Side-chain swaps in an antibody Fv modelled against a Companilactobacillus ArsR-type protein

The starting design was an antibody Fv that lay across helices, strands and loops of an HTH arsR-type domain-containing protein from Companilactobacillus. All structures and binding changes described here were predicted computationally, and none was observed experimentally.

Target sequence: MTIEQTVKVHRALGDITRFKIVLHLQNGRSLCPSDLSHELNEIPASTLSHHLKVLIDCGLLIREKSGTYIDYSLNFKIAEKFLTKIEIGD

Starting design: VH: QVQLVQSGAEVRKPGASTKVSCKASGYTFTYYPIHWVRQAPGQGLEWMGIITPFKAVTTYAQKLQGRVTMTRDTSTSTVYMELSSLRSEDTAVYYCARYEYDYDTGYWKLDYWGQGTLVTVSS VL: QSVLTQPSSVSGTPGQRVTISCSGSSSNIRRYTVNWYQQLPGTAPKLLIYGDDYRPSGVPDRFSGSKSGTSASLAISGLQSEDEADYYCAARDRSLNATVFGGGTKLTVL

Modelled complex:
């Protein structure tokens, strides 16, 4: 990874909403935007779209298209470098 | 070179358990999910479940929920599938397969399969 | 019973074009991409088509996939004797939260 990409990943993870998106995908699920909006207490579509773009641009997410459908998954190559030892407690 | 090498054939009695191993080599084990698929003699392919080795997260086929457990050991790059309360209809060849994302096409694929493990359940 | 429906058998002669259908629903084939697997007798399945119509490296271009609505099709042109095998379609299913397979189609080369 380049220094530039590494900084982008850290910046992307520095947002609570984006970190929650990543946590919802770390189980290997593929989720569409409506599923993610539901998991995030029905946040606005434009807000979610912005967060997904940031996560795609830094490489933490990958996507799969089928016609008009788009599903997002965690990129485990990138995620392993940043999330392996992280535990989320109360 | 990517390889998935499975444990050898087993014969079990009804009510017992079986645990099949699948050792991965030639790639970074934690980057790719592993699917398990079985095939009864003369029958088609049946999906059993998926394990994501990164956090050992699993999803199982509904009909097998409660009888199947998938685990992994990152130190040996090995996944395991354990099936309990065996019945004669569990007689099958059991396959592991690697789930890979192709960055050029943007699609997921099961591109590498283990050789299969025959588990025979007979009284 | 398989979630995806395939004919139990198809046949052809060398050089012909054959097709194998795969019928599903809005929770699988319409929603997600279709993969196809070839299984020679006594061997593990081999990926033949993924993402509806992509061939992995090493698969001849006489194999092709297509999808329309809730149905998918595998076409094999220039049929050869070594194509005699079982063929399976597969897709994710949203309602089952699972991967589902067709029941398989035995291709006989006459």
């Amino acid at each position: 990874m380049t220094i530039e990409q590494t900084v982008k990943v850290h910046r992307a993870l520095g947002d609570i909403t984006r970190f929650k998106i990543v946590l919802h995908l770390q189980n290997g699920r593929s989720l569409c935007p409506s599923d993610l909006s539901h998991e995030l207490n029905e946040i606005p579509a434009s807000t979610l779209s912005h967060h997904l773009k940031v996560l795609i641009d830094c490489g933490l997410l990958i996507r799969e298209k089928s016609g008009t459908y788009i599903d997002y998954s965690l990129n485990f190559k990138i995620a392993e470098k940043f999330l392996t030892k992280i535990e989320i407690g109360d | 070179q990517v390889q998935l090498v499975q444990s050898g054939a087993e014969v079990r009695k009804p009510g017992a358990s079986t645990k099949v191993s699948c050792k991965a080599s030639g790639y970074t084990f934690t980057y790719y999910p592993i699917h398990w698929v079985r095939q009864a003699p003369g029958q088609g392919l049946e999906w059993m479940g998926i394990i994501t080795p990164f956090k050992a997260v699993t999803t199982y086929a509904q009909k097998l929920q409660g009888r199947v457990t998938m685990t992994r050991d990152t130190s040996t790059s090995t996944v395991y599938m354990e099936l309990s309360s065996l019945r004669s209809e569990d007689t099958a060849v059991y396959y592991c397969a690697r789930y890979e994302y192709d960055y050029d096409t943007g699609y997921w694929k099961l591109d590498y399969w283990g050789q299969g493990t025959l588990v025979t359940v007979s009284s | 019973q398989s979630v995806l429906t395939q004919p139990s058998s198809v046949s052809g002669t060398p050089g012909q074009r054959v097709t194998i259908s795969c019928s599903g629903s809005s929770s699988n084939i319409r929603r997600y991409t279709v993969n196809w697997y070839q299984q020679l007798p006594g061997t593990a399945p081999k990926l033949l088509i993924y993402g509806d119509d992509y061939r992995p490296s090493g698969v001849p271009d006489r194999f092709s996939g297509s999808k329309s609505g809730t149905s998918a099709s595998l076409a094999i042109s220039g049929l050869q004797s070594e194509d005699e095998a079982d063929y399976y379609c597969a897709a994710r299913d949203r309602s089952l939260n699972a991967t589902v397979f067709g029941g398989g189609t035995k291709l006989t080369v006459l």

Numbering is sequential along each chain, and antibody residues are marked heavy or light. Heavy Pro33, Thr52 and Phe54 gathered around the target's helical Phe76, while heavy Tyr101, Tyr103 and Trp108 of CDR-H3 covered its strand residue Ile62. Light Arg31 and Arg94 formed salt bridges with target Asp71 and Asp35, respectively. Each step modified the best design so far, called the template.

The first step combined heavy Tyr103Trp with light Arg31Gln, Thr33Gly and Arg92Leu, and produced a large loss in predicted binding. Heavy Tyr103 had touched target Ile62 and hydrogen-bonded to Asn75, and light Arg31 had paired with Asp71. The variant could not be placed reliably, so the cause remained unclear.

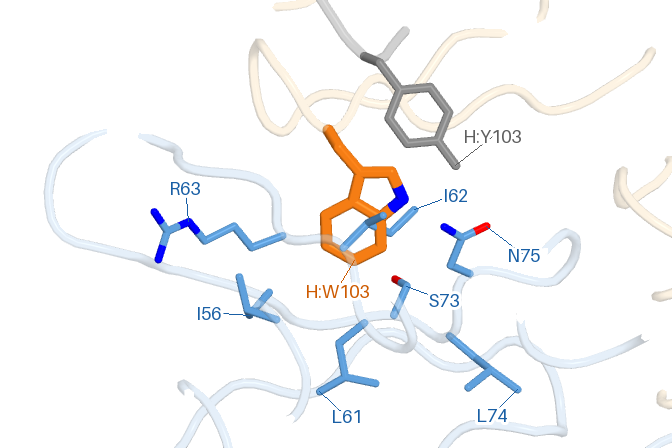
Heavy Tyr103Trp on the template's pose near target Ile62 and Asn75, with the old side chain gray, the new one orange and the target blue. In every panel, a dashed line is a polar contact in that particular model; the text follows the consensus of the predictions, so the two can differ.

With heavy Trp108His alone, the design was predicted to underperform the template. Tryptophan had packed on target Ile62 and bonded to Glu64 through its backbone, whereas histidine only grazed Glu64. Neighbouring heavy Tyr107 also lost its hold on target Glu64 and Lys65. A small polar ring was probably a poor cover for isoleucine.

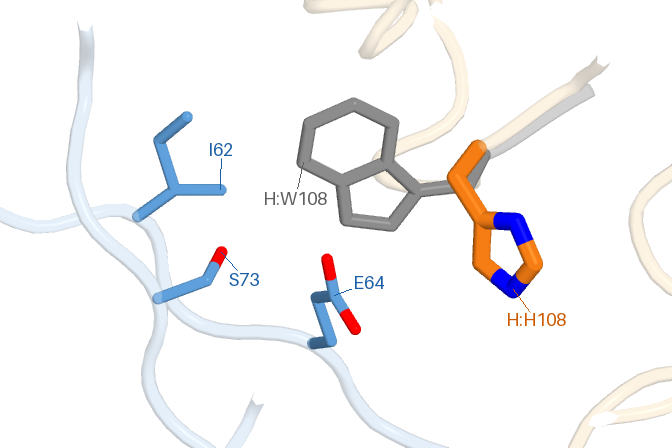
Heavy Trp108His beside target Ile62, Glu64 and Ser73.

Heavy Phe54Tyr, Tyr103Met and Gly106Ser, together with light Arg92Tyr, were computed to be strongly destabilizing. Heavy Phe54, in CDR-H2, had nestled among target Phe76, Ala79, Glu80, Leu83 and Thr84. A hydroxyl might suit that largely nonpolar patch badly, but no dependable pose emerged to support the idea.

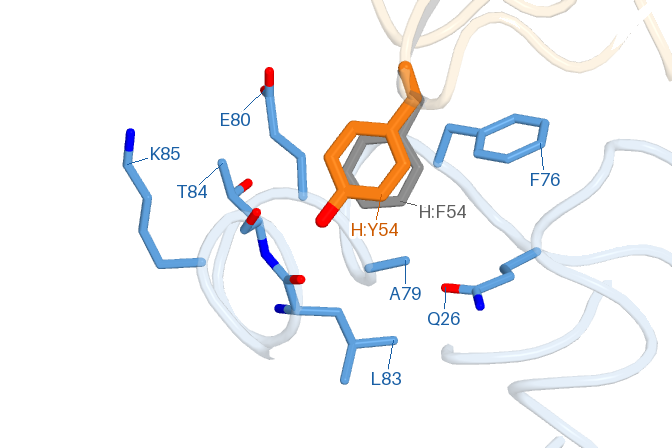
Heavy Phe54Tyr on the template's pose among target Phe76, Ala79 and Leu83.

The next swaps, heavy Gly106Asn and Tyr107Asn with light Arg94Ile, sharply reduced predicted engagement. Heavy Asn107 kept none of the tyrosine's contacts with target Glu64 and Lys65, and heavy Trp108 left Ile62. Light Ile94 lay against target Asp35 without balancing its charge, although light Arg31 took over that salt bridge. The loosened CDR-H3 was a plausible cause.

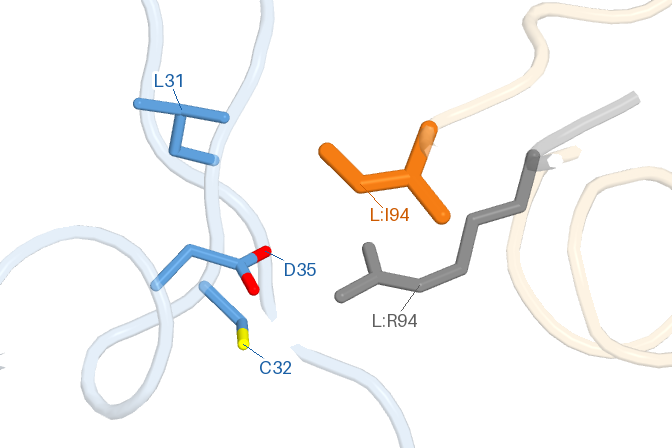
Light Arg94Ile near target Leu31, Cys32 and Asp35.

Introducing heavy Tyr31Glu and Lys55Asn with light Tyr32His left predicted binding about unchanged. Heavy Glu31 still packed on target Lys77 but brought a like charge near Glu80. Heavy Asn55 bonded to target Gln26 instead of the Leu83 backbone, and light His32 gained a hydrogen bond to Asp71 as light Arg31 lost its bridge there. These exchanges may have cancelled.

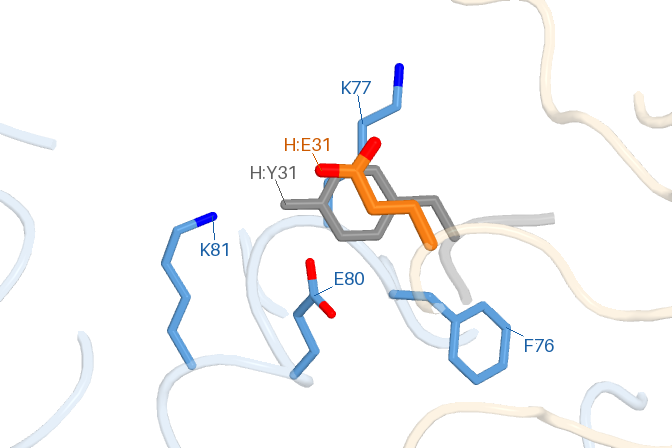
Heavy Tyr31Glu beside target Lys77, Glu80 and Lys81.

Carrying heavy Thr52Met, Gly106Arg and Trp108His, the model fell far short of the template. Heavy Met52 added packing on target Asn27, but heavy Arg106 placed positive charge beside Arg63. Heavy His108 bonded to target Glu64 and Ser73 while again leaving Ile62, so repulsion may have compounded the missing cover.

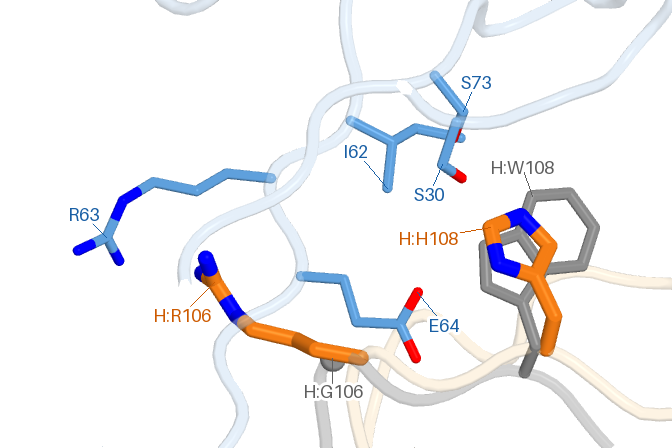
Heavy Trp108His and Gly106Arg near target Ile62, Arg63 and Glu64.

For heavy Tyr31Met and Tyr101Lys with light Tyr32Phe, the predicted verdict was marked destabilization. Heavy Lys101 retained target Ile62 and gained a salt bridge with Glu64 and bonds to Ser30 and Ser73. However, the tyrosine's bond to the Arg63 backbone vanished, as did the hydrogen bonds of heavy Tyr103 and Tyr107. The new polar contacts apparently did not repay the disturbance to the loop.

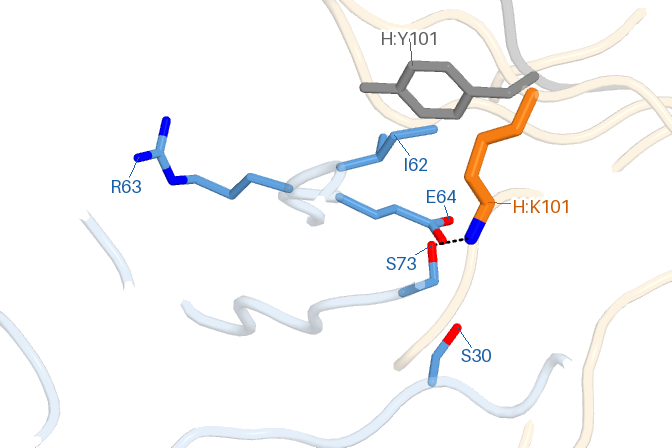
Heavy Tyr101Lys among target Ser30, Ile62, Glu64 and Ser73.

Light Arg94Tyr, made alone in CDR-L3, improved predicted engagement and became the template. Arginine had offered a salt bridge to target Asp35; tyrosine packed on both Leu31 and Asp35 and hydrogen-bonded to Glu39. Light Arg31 picked up the bridge to Asp35. A ring with a polar tip seemed well matched to a site mixing leucine and carboxylates.

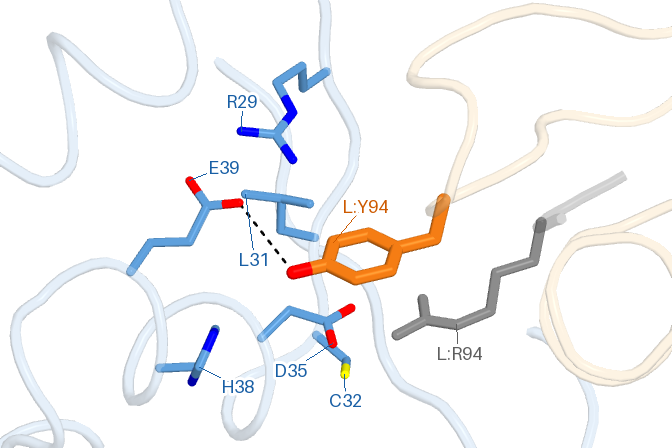
Light Arg94Tyr against target Leu31, Asp35 and Glu39.

The set of heavy Tyr31Glu, Gly106Gln, Tyr107His and Trp108Phe produced a gain in predicted binding and was carried forward. Heavy Glu31 now bridged to target Lys81, despite the nearby Glu80. Heavy His107 stayed on target Glu64 and hydrogen-bonded to it, giving up the Lys65 backbone, while heavy Gln106 remained peripheral. Heavy Phe108 preserved the packing on target Ile62 and Ser73 and the backbone bond to Glu64. No single swap could be credited.

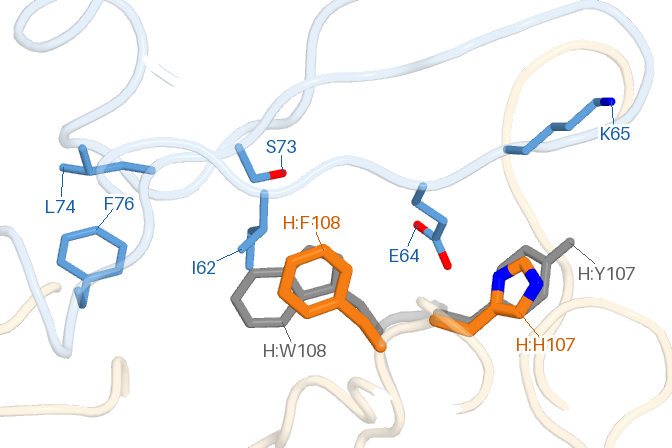
Heavy Trp108Phe and Tyr107His near target Ile62, Glu64 and Ser73.

With heavy Val57Tyr, Tyr99Asn and Phe108Gln in place, the design was expected to bind less well than the template. Heavy Tyr57 added a bond to target Gln26, and heavy position 99 made no lasting contact either way. Heavy Gln108 bonded to target Ser73 but abandoned Ile62, again suggesting that hydrogen bonds could not replace hydrophobic packing there.

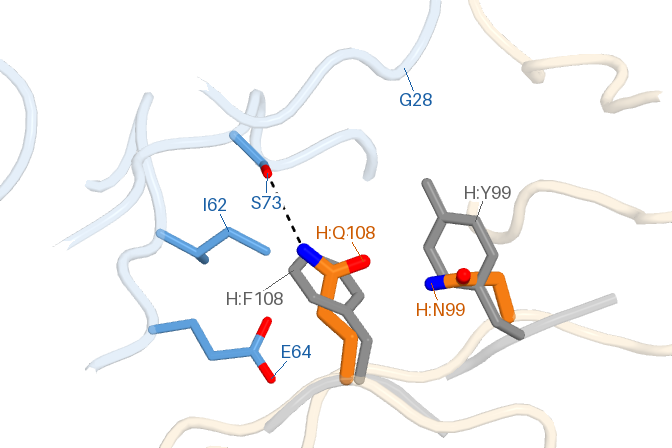
Heavy Phe108Gln and Tyr99Asn near target Ile62, Glu64 and Ser73.

Heavy Glu31Arg, joined by light Arg30Ser, Arg31Tyr and Tyr32Asn, was predicted to be severely destabilizing. The swaps removed the charges that had paired heavy Glu31 with target Lys81 and light Arg31 with Asp35. Arginine near target Lys77 and Lys81 could also be repelled, although the pose was too uncertain to tell.

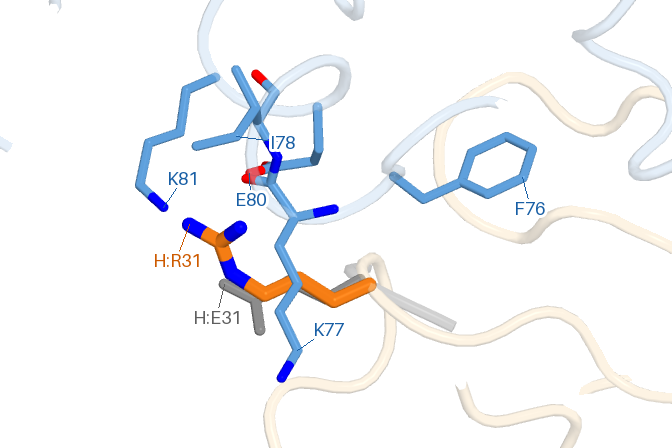
Heavy Glu31Arg on the template's pose near target Lys77, Glu80 and Lys81.

Heavy Val57Ile gave predicted engagement comparable to the template's and was set aside. Both side chains packed on target Gln26 and Asn27, so the extra carbon apparently found little more to touch.

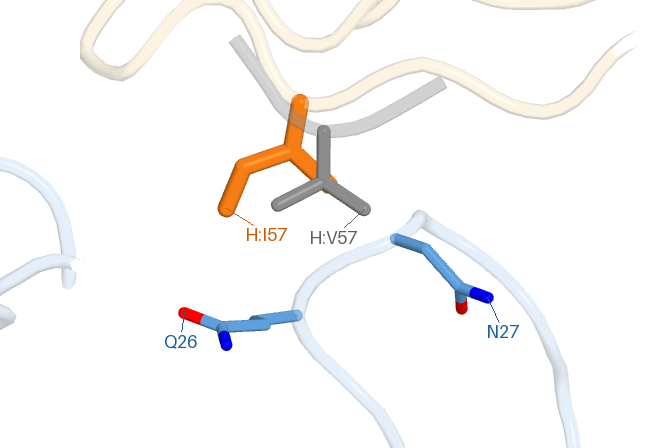
Heavy Val57Ile against target Gln26 and Asn27.

Introduced alone, heavy Tyr103Gln produced essentially no change in predicted binding. The hydrogen bond to target Asn75 disappeared and glutamine found no steady partner, which suggested that the bond was dispensable in this template.

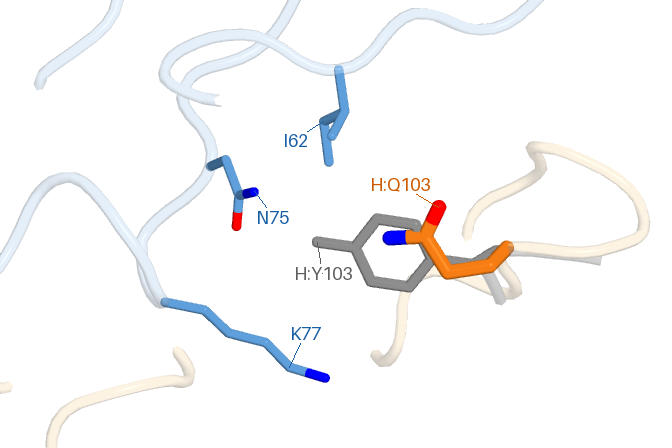
Heavy Tyr103Gln near target Ile62, Asn75 and Lys77.

With heavy Thr52Val and Val57Ile plus light Tyr32His, the design was predicted to outperform the template, and replaced it. Heavy Val52 kept threonine's packing on target Asn27 and Phe76 but shed its bond to the Gln26 backbone; a wholly nonpolar side chain may suit the neighbouring phenyl ring. Light His32 traded contacts with target Ser30 for a hydrogen bond to Asp71, and light Arg92 bonded to Ser30. Since heavy Ile57 had been neutral alone, the gain probably involved the other swaps or their combination.

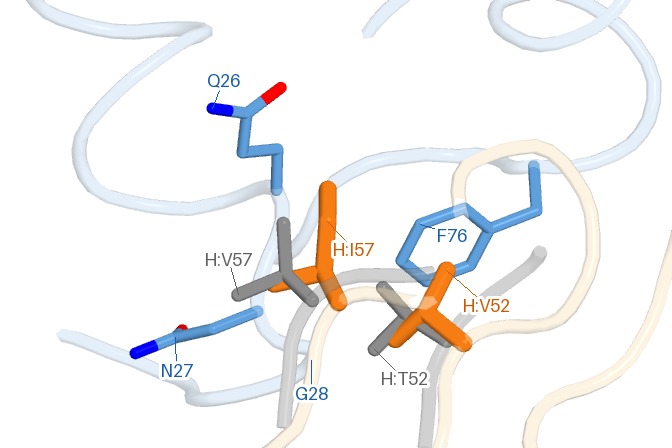
Heavy Thr52Val and Val57Ile beside target Gln26, Asn27 and Phe76.

Heavy Lys55Met with light Gly51Asn and Asp52Met proved strongly destabilizing in the model. Heavy Met55 packed on target Leu83 but could not reproduce lysine's bonds to the Leu83 and Ile86 backbone. Light Met52 lost the aspartate's bond to target Ser66, and light Asn51 found no partner. The bridge from light Arg31 also moved from target Asp35 to Asp71, leaving several possible causes.

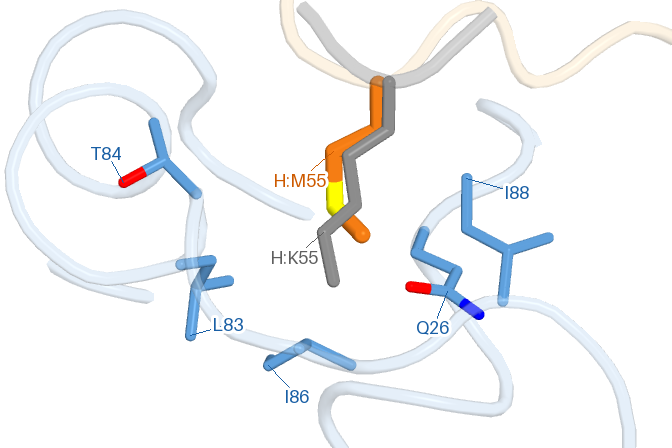
Heavy Lys55Met near target Leu83, Thr84 and Ile86.

Combining heavy Thr30Lys and Phe108Arg with light Asp52Leu and Asn97Lys reduced predicted engagement. Heavy Arg108 bridged to target Glu64 and Asp71, and light Lys97 to Asp35. Yet heavy position 108 no longer covered Ile62, heavy position 30 lost its bond to Glu80, and light position 52 lost Ser66. The added salt bridges seemed insufficient compensation.

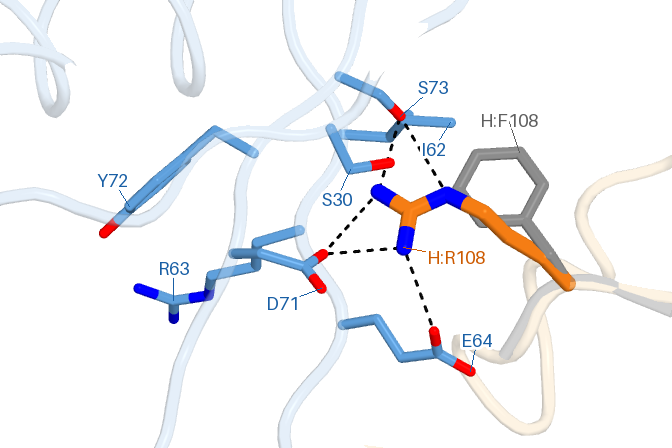
Heavy Phe108Arg among target Ile62, Glu64 and Asp71.

Heavy Lys55Asn made little difference to predicted binding and was not retained. Asparagine gave up lysine's contacts with target Leu83, Thr84 and Ile86 and merely brushed Gln26. Those contacts therefore appeared expendable, and their loss alone was unlikely to explain the earlier result with methionine.

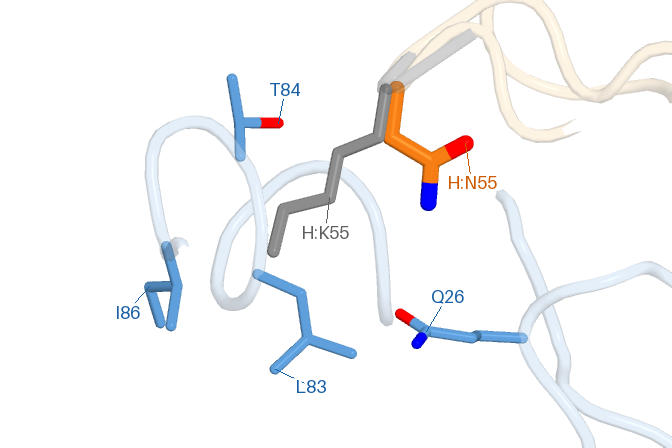
Heavy Lys55Asn near target Gln26, Leu83 and Ile86.

The best design overall carried heavy Tyr31Glu, Thr52Val, Val57Ile, Gly106Gln, Tyr107His and Trp108Phe, with light Tyr32His and Arg94Tyr. It was predicted to bind far better than the start, through a confidently modelled interface.

Final design: VH: QVQLVQSGAEVRKPGASTKVSCKASGYTFTEYPIHWVRQAPGQGLEWMGIIVPFKAITTYAQKLQGRVTMTRDTSTSTVYMELSSLRSEDTAVYYCARYEYDYDTQHFKLDYWGQGTLVTVSS VL: QSVLTQPSSVSGTPGQRVTISCSGSSSNIRRHTVNWYQQLPGTAPKLLIYGDDYRPSGVPDRFSGSKSGTSASLAISGLQSEDEADYYCAARDYSLNATVFGGGTKLTVL

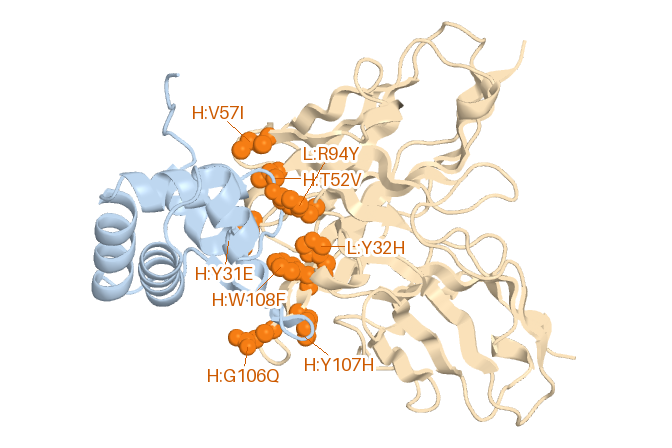
The final complex, with the target pale blue, the Fv pale orange and side chains differing from the start as orange spheres.

The predictions favored a hydrophobic ring, tryptophan or phenylalanine, at heavy 108 over target Ile62, flanked by heavy Tyr101 and by a ring at heavy 107 that reached Glu64. They also favored tyrosine at light 94 against target Leu31, Asp35 and Glu39. On evidence from combined swaps, they supported heavy Val52 and Phe54 around target Phe76, an acid at heavy 31 facing Lys81, and light Arg31, His32 and Asp52 as partners for Asp35, Asp71 and Ser66. Heavy 55, 57 and 103 tolerated the single swaps tried. The changes to avoid were polar or charged residues at heavy 108 and, less certainly, positive charge beside target Arg63 or Lys81 and new salt bridges that displaced the packing and backbone bonds of CDR-H3.